# A minibinder against a flavin reductase-like protein

The starting design is a helical minibinder of 66 residues, modelled with its first two helices lying across the strands of a flavin reductase-like domain-containing protein from Bacillales.

Target sequence: MGKFATGITVVTTTDADGKPQGMTVNAFTSLSLEPPMLLVCLDNKSSTLTHILESRKFCVHFLSEEQEAVSRAFARKGEADKFEGFPYFAGETGVPVLEGCLAYVECGLRKAVEGGDHQILLGDGLKLVVPSSGAGPLLFFGGKYGRLAEEAEAS

Starting binder: SQQLLIGLLAFSLENPEKQRDAHKEIFEEMLKIGMKPSPKLIEANEAVIAGDYEKARRLLAEVRAQ

Predicted starting complex, target first:
């Protein structure tokens, strides 16, 4: 039996003025490559969610084990300048793309559905990038950050 | 891939009474866009929608075991 480890992600978008917005997601992210689609859950109270609903686009970043600082910065509530100190560039859709991740997916928002205190977002995967890297995923469970043990992983 | 529907099932079954309506909407949208889940995944998703969560959990476990 293989181990299913869902890594920590950061979801980004722009506000109406083009300013970068983003938040850490550790509850639920699921990716399909064929067709290219993604599910992610965001808290209803998130300002990033509000901006995604307006912009209709977002980027999901699968963080590497070296990106604990990114995860912590984007988990803060109400802070301006989460992006200060973290290099990023504008993706093909115009959304901010953080450097250094294991993979990122630029998405168009297809559907958002309220489920309790969060929204489930279904996105069309418009561009998937997997940079060359030897790093493993950043994990979070039991209130602590972690990483995979050093051994081969089954898909 | 079937992974998207497996993830949706797993998420919905953590709190199925609160998630059933959202699960149904997302599953139906996936079918509309042309996803073709295996028969077992279809049955598992329909079990969630019908409120038969024990059946849905059993089918999910079978799918994960390959």
């Amino acid at each position: 039996m293989g181990k299913f480890a869902t890594g920590i992600t950061v979801v980004t978008t722009t506000d109406a003025d083009g300013k970068p917005q983003g938040m850490t997601v550790n509850a639920f992210t699921s990716l399909s490559l064929e067709p290219p689609m993604l599910l992610v859950c965001l808290d209803n109270k998130s300002s990033t969610l509000t901006h995604i609903l307006e912009s209709r686009k977002f980027c999901v970043h699968f963080l590497s084990e070296e990106q604990e600082a990114v995860s912590r910065a984007f988990a803060r509530k109400g802070e301006a300048d989460k992006f200060e100190g973290f290099p990023y560039f504008a993706g093909e859709t115009g959304v901010p793309v953080l450097e250094g991740c294991l993979a990122y997916v630029e998405c168009g928002l297809r559907k958002a559905v309220e489920g309790g205190d969060h929204q489930i977002l279904l996105g069309d995967g418009l561009k998937l990038v997997v940079p060359s890297s030897g790093a493993g995923p950043l994990l979070f469970f039991g209130g602590k950050y972690g990483r995979l043990a050093e051994e081969a992983e089954a898909s | 891939s079937q992974q998207l529907l497996i993830g949706l099932l797993a998420f919905s079954l953590e709190n199925p009474e609160k998630q059933r309506d959202a699960h149904k909407e997302i599953f139906e949208e996936m079918l509309k866009i042309g996803m073709k889940p295996s028969p077992k995944l279809i049955e598992a998703n329909e079990a969630v929608i019908a409120g038969d969560y024990e059946k849905a959990r059993r089918l999910l476990a079978e799918v994960r075991a390959q």

On binder helix 1, L4 rests on the target's S30–S32 and M37–L39, L8 on L39, and F11 on F28, C41, H118 and I120. Helix 2 covers the target's V113, I120 and L122, and its E29 forms a salt bridge with the target's R110.

All structures and changes in binding described here are computed predictions, not measurements. Each design adds mutations to the template, the best binder so far, and is compared with it. Mutated positions always belong to the binder.

## The two contact helices and the scaffold

After G to V at position 7, L to I at 8 and I to K at 33, how well does the binder bind?

Probably less well than before. It is modelled in a different pose. V7 touches the target's S30, but I8 trades the target's L39 for L128, and K33 leaves M37 and R110 for L102, P131, S133 and A135. The starting design remains the template.

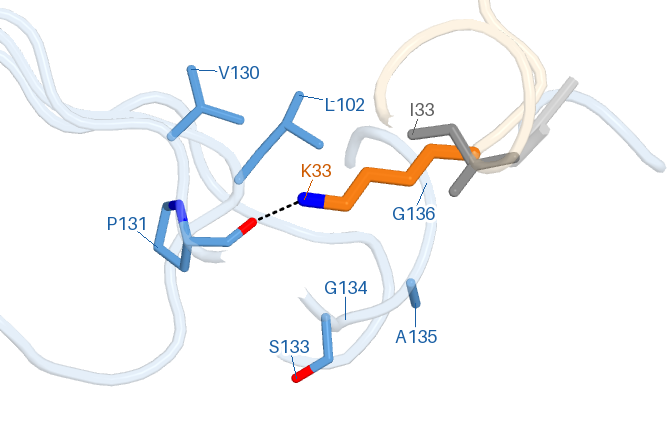
I to K at 33 near target L102, P131 and S133, with the old binder overlaid on the new pose (old side chain gray, new orange, target blue). The close-ups each come from a single predicted structure, whose polar contacts are dashed; only those that persist from model to model count as bonds in the text.

Do L to M at position 4, G to Q at 7 and R to M at 64 make a better, worse or equivalent binder?

A better one, by prediction. G7 only grazed the target's F28 and S30, whereas Q7 packs against both and hydrogen-bonds to S30, a plausible source of the gain. M4 keeps the leucine's contacts, and position 64 has no lasting ones. Although Q3 loses its backbone hydrogen bond to the target's S30 and M30 leaves the target's L39, this becomes the template.

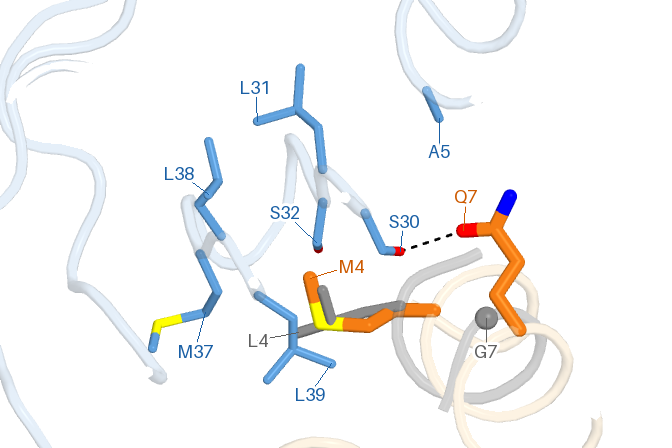
L to M at 4 and G to Q at 7, near target S30–S32 and M37–L39.

Is the design with F to Y at position 27, N to S at 45 and V to F at 48 predicted to be the better binder?

Yes, it is predicted better. None of these positions, on helices 2 and 3, holds a contact with the target before or after, so the interface does not explain the gain. An effect on the binder's own fold is possible. All three mutations are carried forward.

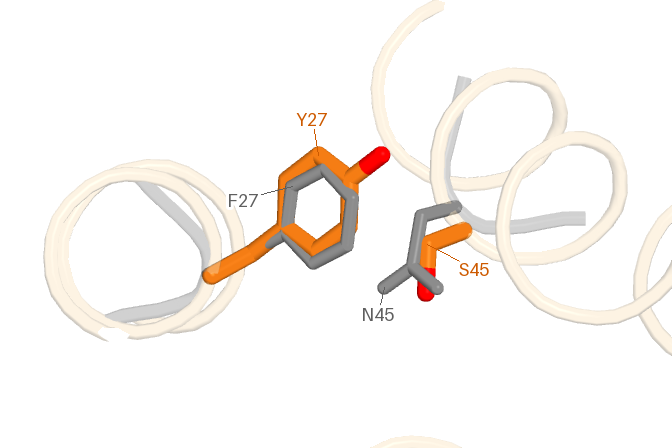
F to Y at 27 and N to S at 45, with no target residue close enough to draw.

Do Q to Y at position 7 and E to N at 25 weaken the interaction?

Yes, the predicted interaction is far weaker, and no reliable pose emerges. Q7 hydrogen-bonded to the target's S30, while E25 lay on the target's V113 and paired with K111. A bulky ring may not fit the first site, and neutral asparagine cannot make the salt bridge.

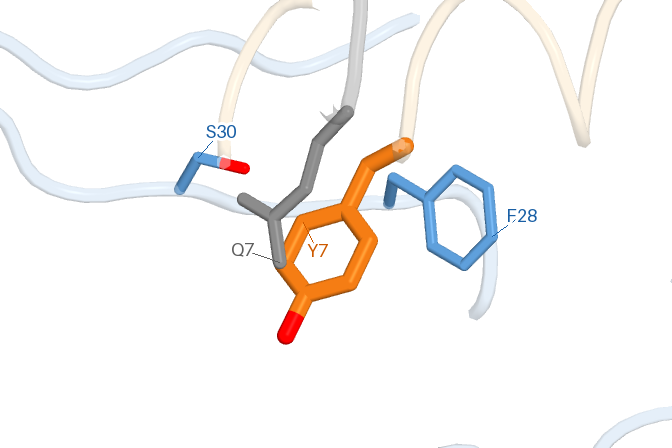
Q to Y at 7, near target F28 and S30.

How well does the binder hold after K to R at position 18, E to Q at 25 and I to K at 26?

Probably far less well, and its placement becomes uncertain. K18 touched the target's G116, and E25 again gives up its charge. I26 sat against the target's L39, V113 and I120, a hydrophobic patch where burying lysine is likely costly.

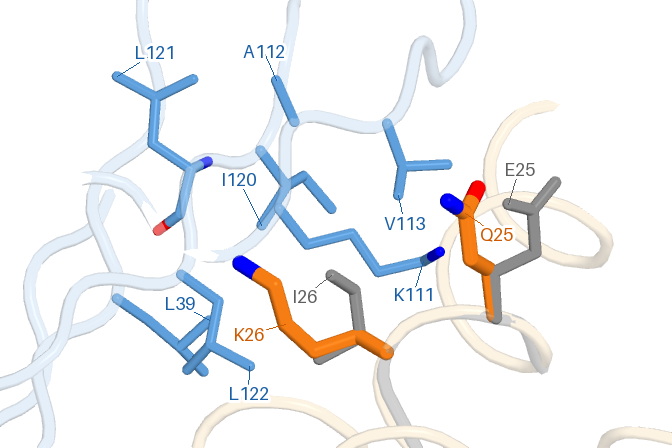
I to K at 26 and E to Q at 25, overlaid on the template's pose near target L39, K111, V113 and I120.

## The rim and the central patch

Consider S to T at position 1, Q to E at 19 and M to F at 35: better, worse or equivalent?

Worse, by prediction. T1 still only brushes the target, and F35 adds the target's S32 to the methionine's contacts with P35 and M37. E19 keeps a hydrogen bond to the target's H118 but loses both packing and a backbone hydrogen bond at G115. That may matter, since glutamate lacks glutamine's amide donor.

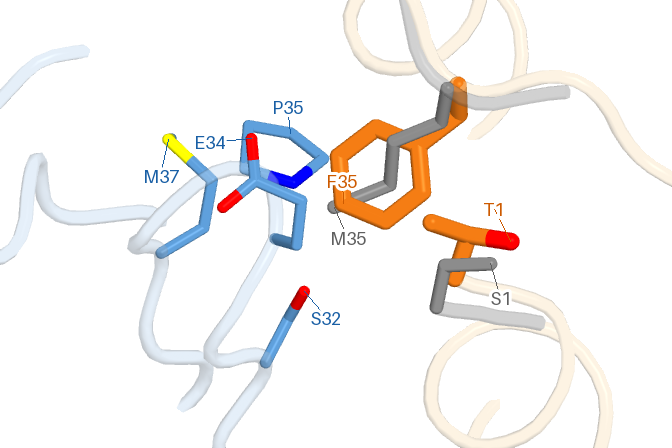
M to F at 35 and S to T at 1, near target S32, E34, P35 and M37.

Do M to Y at position 4, F to V at 11 and E to Q at 29 give the better predicted binder?

No, a far worse one, without a dependable pose. Three well-connected residues change together: M4 by the target's S30 and L39, F11 on F28 and C41, and E29 paired with R110. Crowding, lost surface or lost charge could each be responsible.

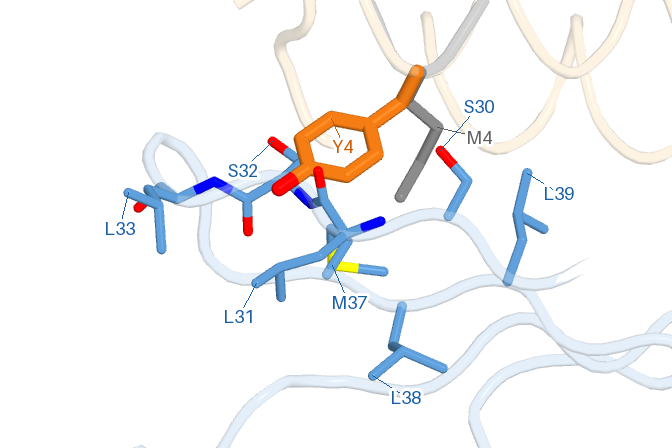
M to Y at 4, overlaid on the template's pose near target S30–L33 and M37–L39.

Is the interaction weakened by S to G at position 1, K to R at 18 and E to D at 29?

Yes, it is predicted to weaken. G1 gains backbone hydrogen bonds to the target's S32 and E34, and R18 a salt bridge with D117. The shorter D29, however, switches its salt bridge from the target's R110 to K111 and no longer packs against R110 or L122, which may outweigh those additions.

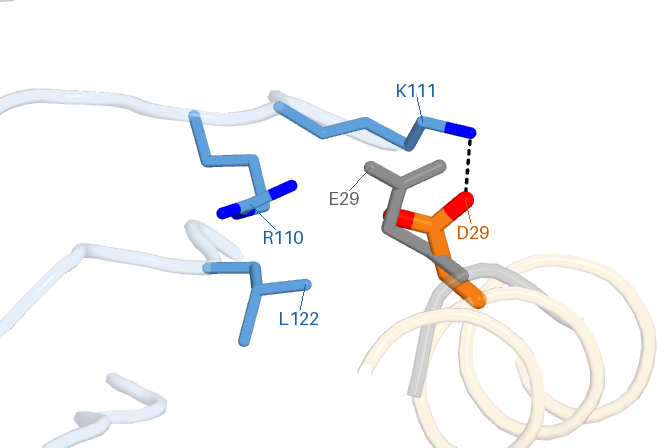
E to D at 29, near target R110, K111 and L122.

After S to T at position 1 and A to R at 22, how well does the binder bind?

Probably far less well. T1 hardly engages. A22 touched only the target's V113, while R22 also reaches G115 and I120 and hydrogen-bonds to the backbone of G115 and H118. The binder's M30 regains the target's L39, but Q19 loses its bond to G115. These mostly added contacts do not explain the drop, though arginine may crowd the site.

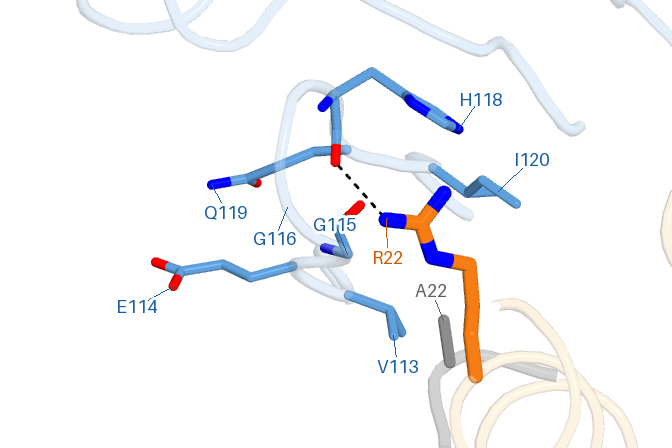
A to R at 22, near target V113, G115, H118 and I120.

With S to T at position 1, F to L at 11 and E to L at 25, is the binder better, worse or equivalent?

Far worse in the prediction, which settles on no clear pose. Position 1 contributed little contact. Leucine keeps position 11 hydrophobic but removes the ring from the target's F28 and C41, and at 25 it cannot pair with the target's K111.

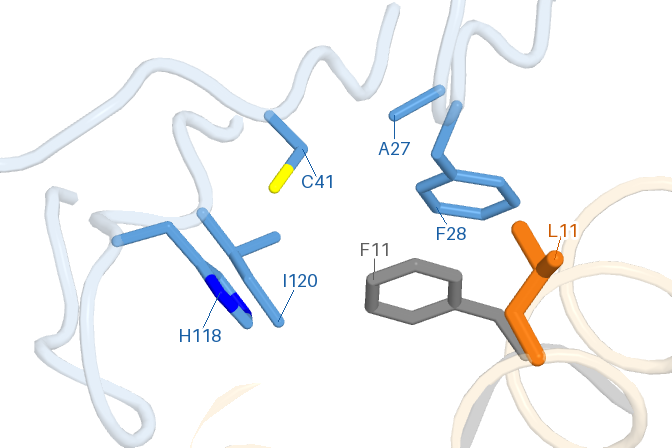
F to L at 11, overlaid on the template's pose near target F28, C41 and H118.

## Around the target's L39 and R110

Is the design with L to Y at position 8 and I to Q at 33 predicted to bind better?

Yes, it is. Y8 keeps the leucine's contacts with the target's F28 and L39 and extends to I120. Q33 lies against the target's M37 and R110, as isoleucine did, and adds a hydrogen bond to R110. Either could help. Q7 stops packing on the target's S30 but keeps its hydrogen bond. This is the new template.

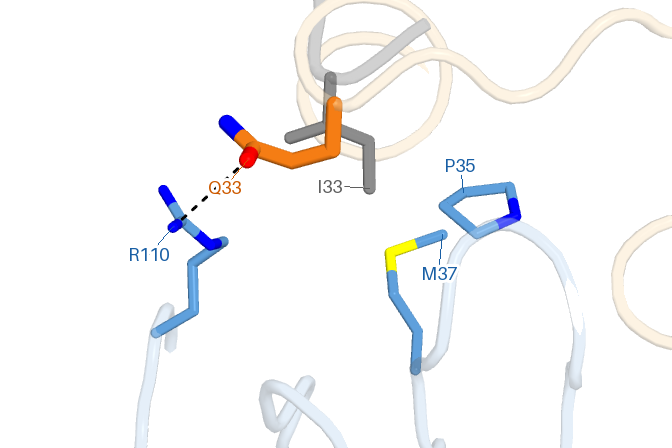
I to Q at 33, near target P35, M37 and R110.

Do E to R at position 29 and Q to V at 33 loosen the interaction?

Yes, it is predicted to be far weaker, with no trustworthy pose. Both original residues made polar bonds to the target's R110. Arginine would put like charges together, and valine has no side-chain group to accept a hydrogen bond.

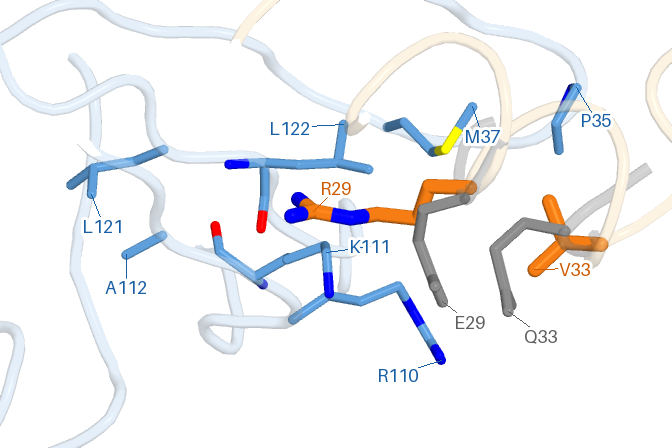
E to R at 29 and Q to V at 33, overlaid on the template's pose near target M37, R110 and K111.

How does binding fare after F to V at position 11 and I to M at 26?

Probably far worse, and the binder cannot be placed with confidence. Valine is likely too small to replace the ring against the target's F28 and C41. Methionine may fit the target's L39, V113 and I120 less snugly than branched isoleucine.

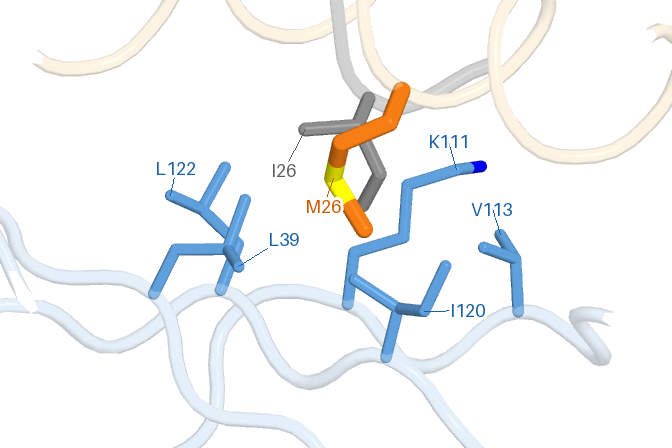
I to M at 26, near target L39, V113 and I120.

Are M to H at position 4 and K to Q at 18 better, worse or equivalent for binding?

Far worse, by prediction. H4 gains a hydrogen bond to the target's S30 but loses M37, and its polar ring may suit the neighbouring L38 and L39 poorly. Q18 only skims the target's G115 and G116, where K18 packed on G116 and made a backbone-to-backbone hydrogen bond.

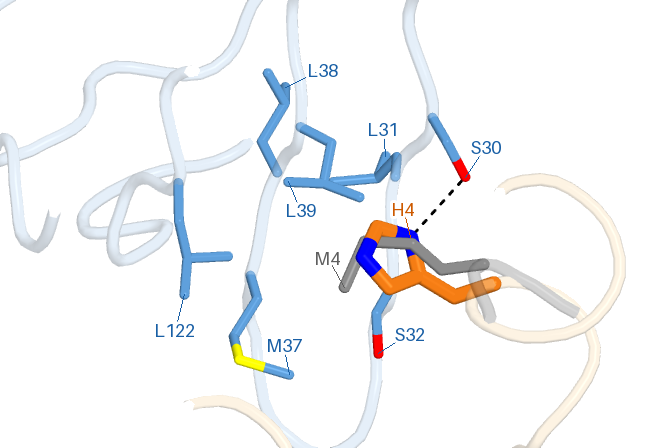
M to H at 4, near target S30, S32 and M37–L39.

Do A to N at position 22, E to Q at 25 and E to Y at 29 yield the better predicted binder?

No, it is predicted far worse, and its pose is unresolved. The salt bridges to the target's K111 and R110 both become impossible, and a larger polar residue replaces the alanine against the target's V113.

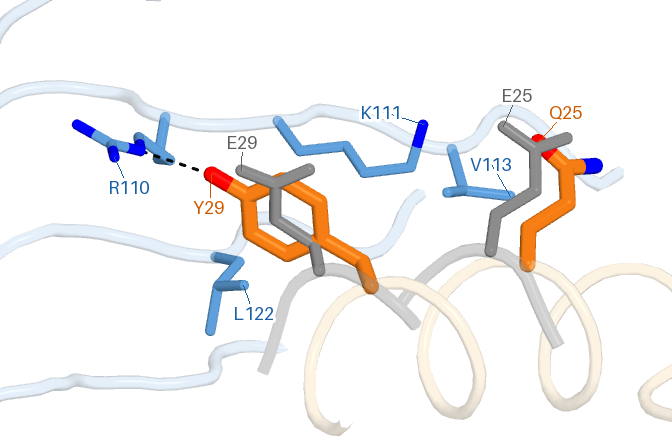
E to Y at 29 and E to Q at 25, near target R110, K111, V113 and L122.

## The target's M1, F28 and G115–G116 loop

Do E to K at position 14, Q to Y at 19 and E to D at 29 weaken the interaction?

Yes, greatly, in the prediction. K14 loses the glutamate's contact with the target's M1. Y19 still touches the target's G115 but makes no hydrogen bond. D29 keeps the salt bridge with the target's R110 this time, yet again stops packing against R110 and L122, suggesting that length matters alongside charge.

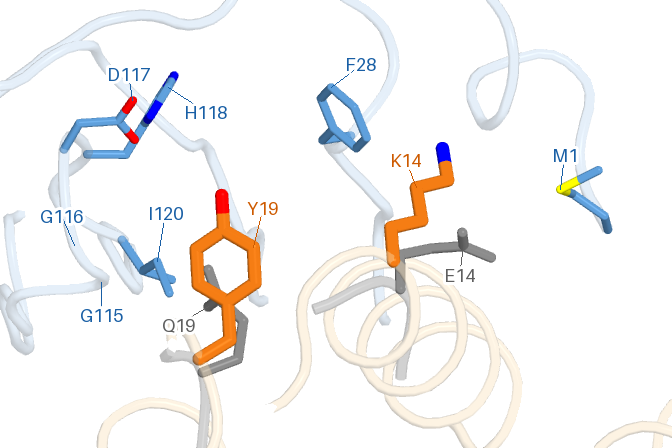
Q to Y at 19 and E to K at 14, near target M1, G115 and G116.

After E to S at position 14, I to L at 26 and M to Y at 35, how well does the binder bind?

Probably far less well, with no convincing pose. E14 touched the target's M1, and M35 only grazed S32, P35 and M37. I26 had the most substantial contacts, so even leucine's different branching may matter, though the mutations cannot be separated.

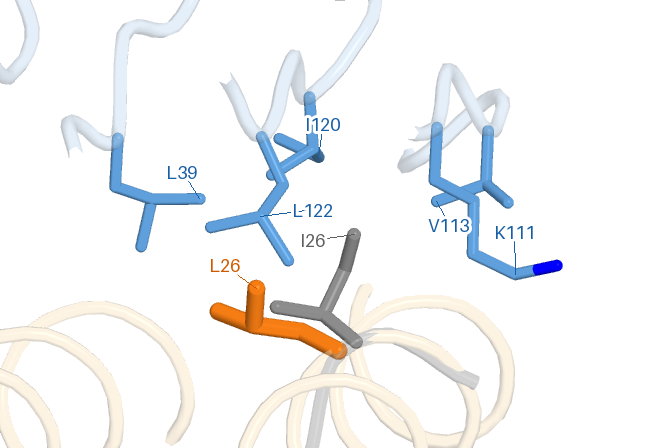
I to L at 26, overlaid on the template's pose near target L39, V113 and I120.

Take Q to G at position 7, Y to F at 8 and K to L at 18: better, worse or equivalent?

Worse, by prediction. F8 retains tyrosine's contacts with the target's F28, L39 and I120, so the other mutations are likelier causes. G7 loses the hydrogen bond to the target's S30, and L18 the backbone bond to G116. The binder's E25 also stops packing on the target's K111.

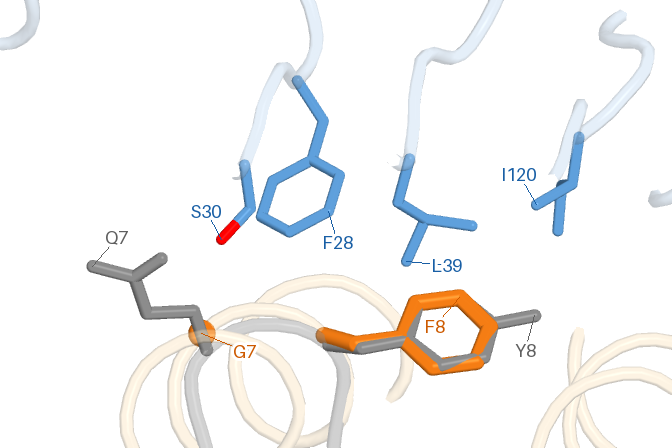
Y to F at 8 and Q to G at 7, near target F28, S30, L39 and I120.

Is the design with F to M at position 11, E to F at 14 and K to G at 18 predicted to be better?

No, it is predicted far worse. M11 still meets the target's F28 and C41, and F14 still meets M1. G18, however, loses its hold on the target's G116, and I26 slips off the target's L39. Glycine's flexibility may unsettle helix 2.

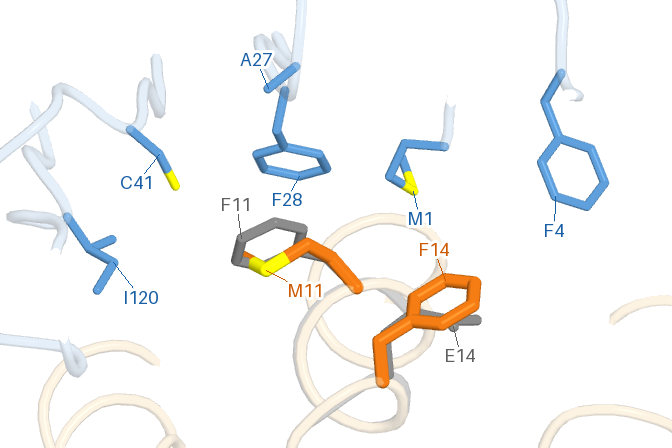
F to M at 11 and E to F at 14, near target M1, F28 and C41.

## What the target asks of a binder

The best design is the template that gained Y8 and Q33, and it also carries M4, Q7, Y27, S45, F48 and M64. It is predicted to bind far better than the start, with a confidently modelled interface.

Final binder: SQQMLIQYLAFSLENPEKQRDAHKEIYEEMLKQGMKPSPKLIEASEAFIAGDYEKARRLLAEVMAQ

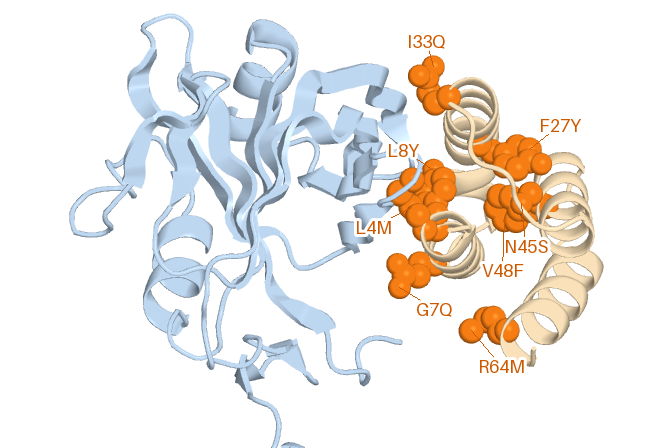
The final complex, with the target pale blue, the binder pale orange and side chains that differ from the start as orange spheres.

Because mutations always came in groups, preferences at single positions are inferences. The predictions favor a hydrophobic centre: methionine or leucine at 4 against the target's M37–L39, an aromatic ring at 8 over F28, L39 and I120, phenylalanine at 11 on F28 and C41, and isoleucine at 26 on L39, V113 and I120. A small alanine suits position 22, beside the target's V113.

Around that centre, they favor matched polar partners: Q7 for the target's S30, K18 and Q19 for G116 and G115, E25 for K111, and E29 with Q33 for R110.

They disfavor removing or reversing the charges at 25 and 29, shortening E29, replacing F11 or I26 even with other hydrophobic residues, putting polar rings at 4, and enlarging A22.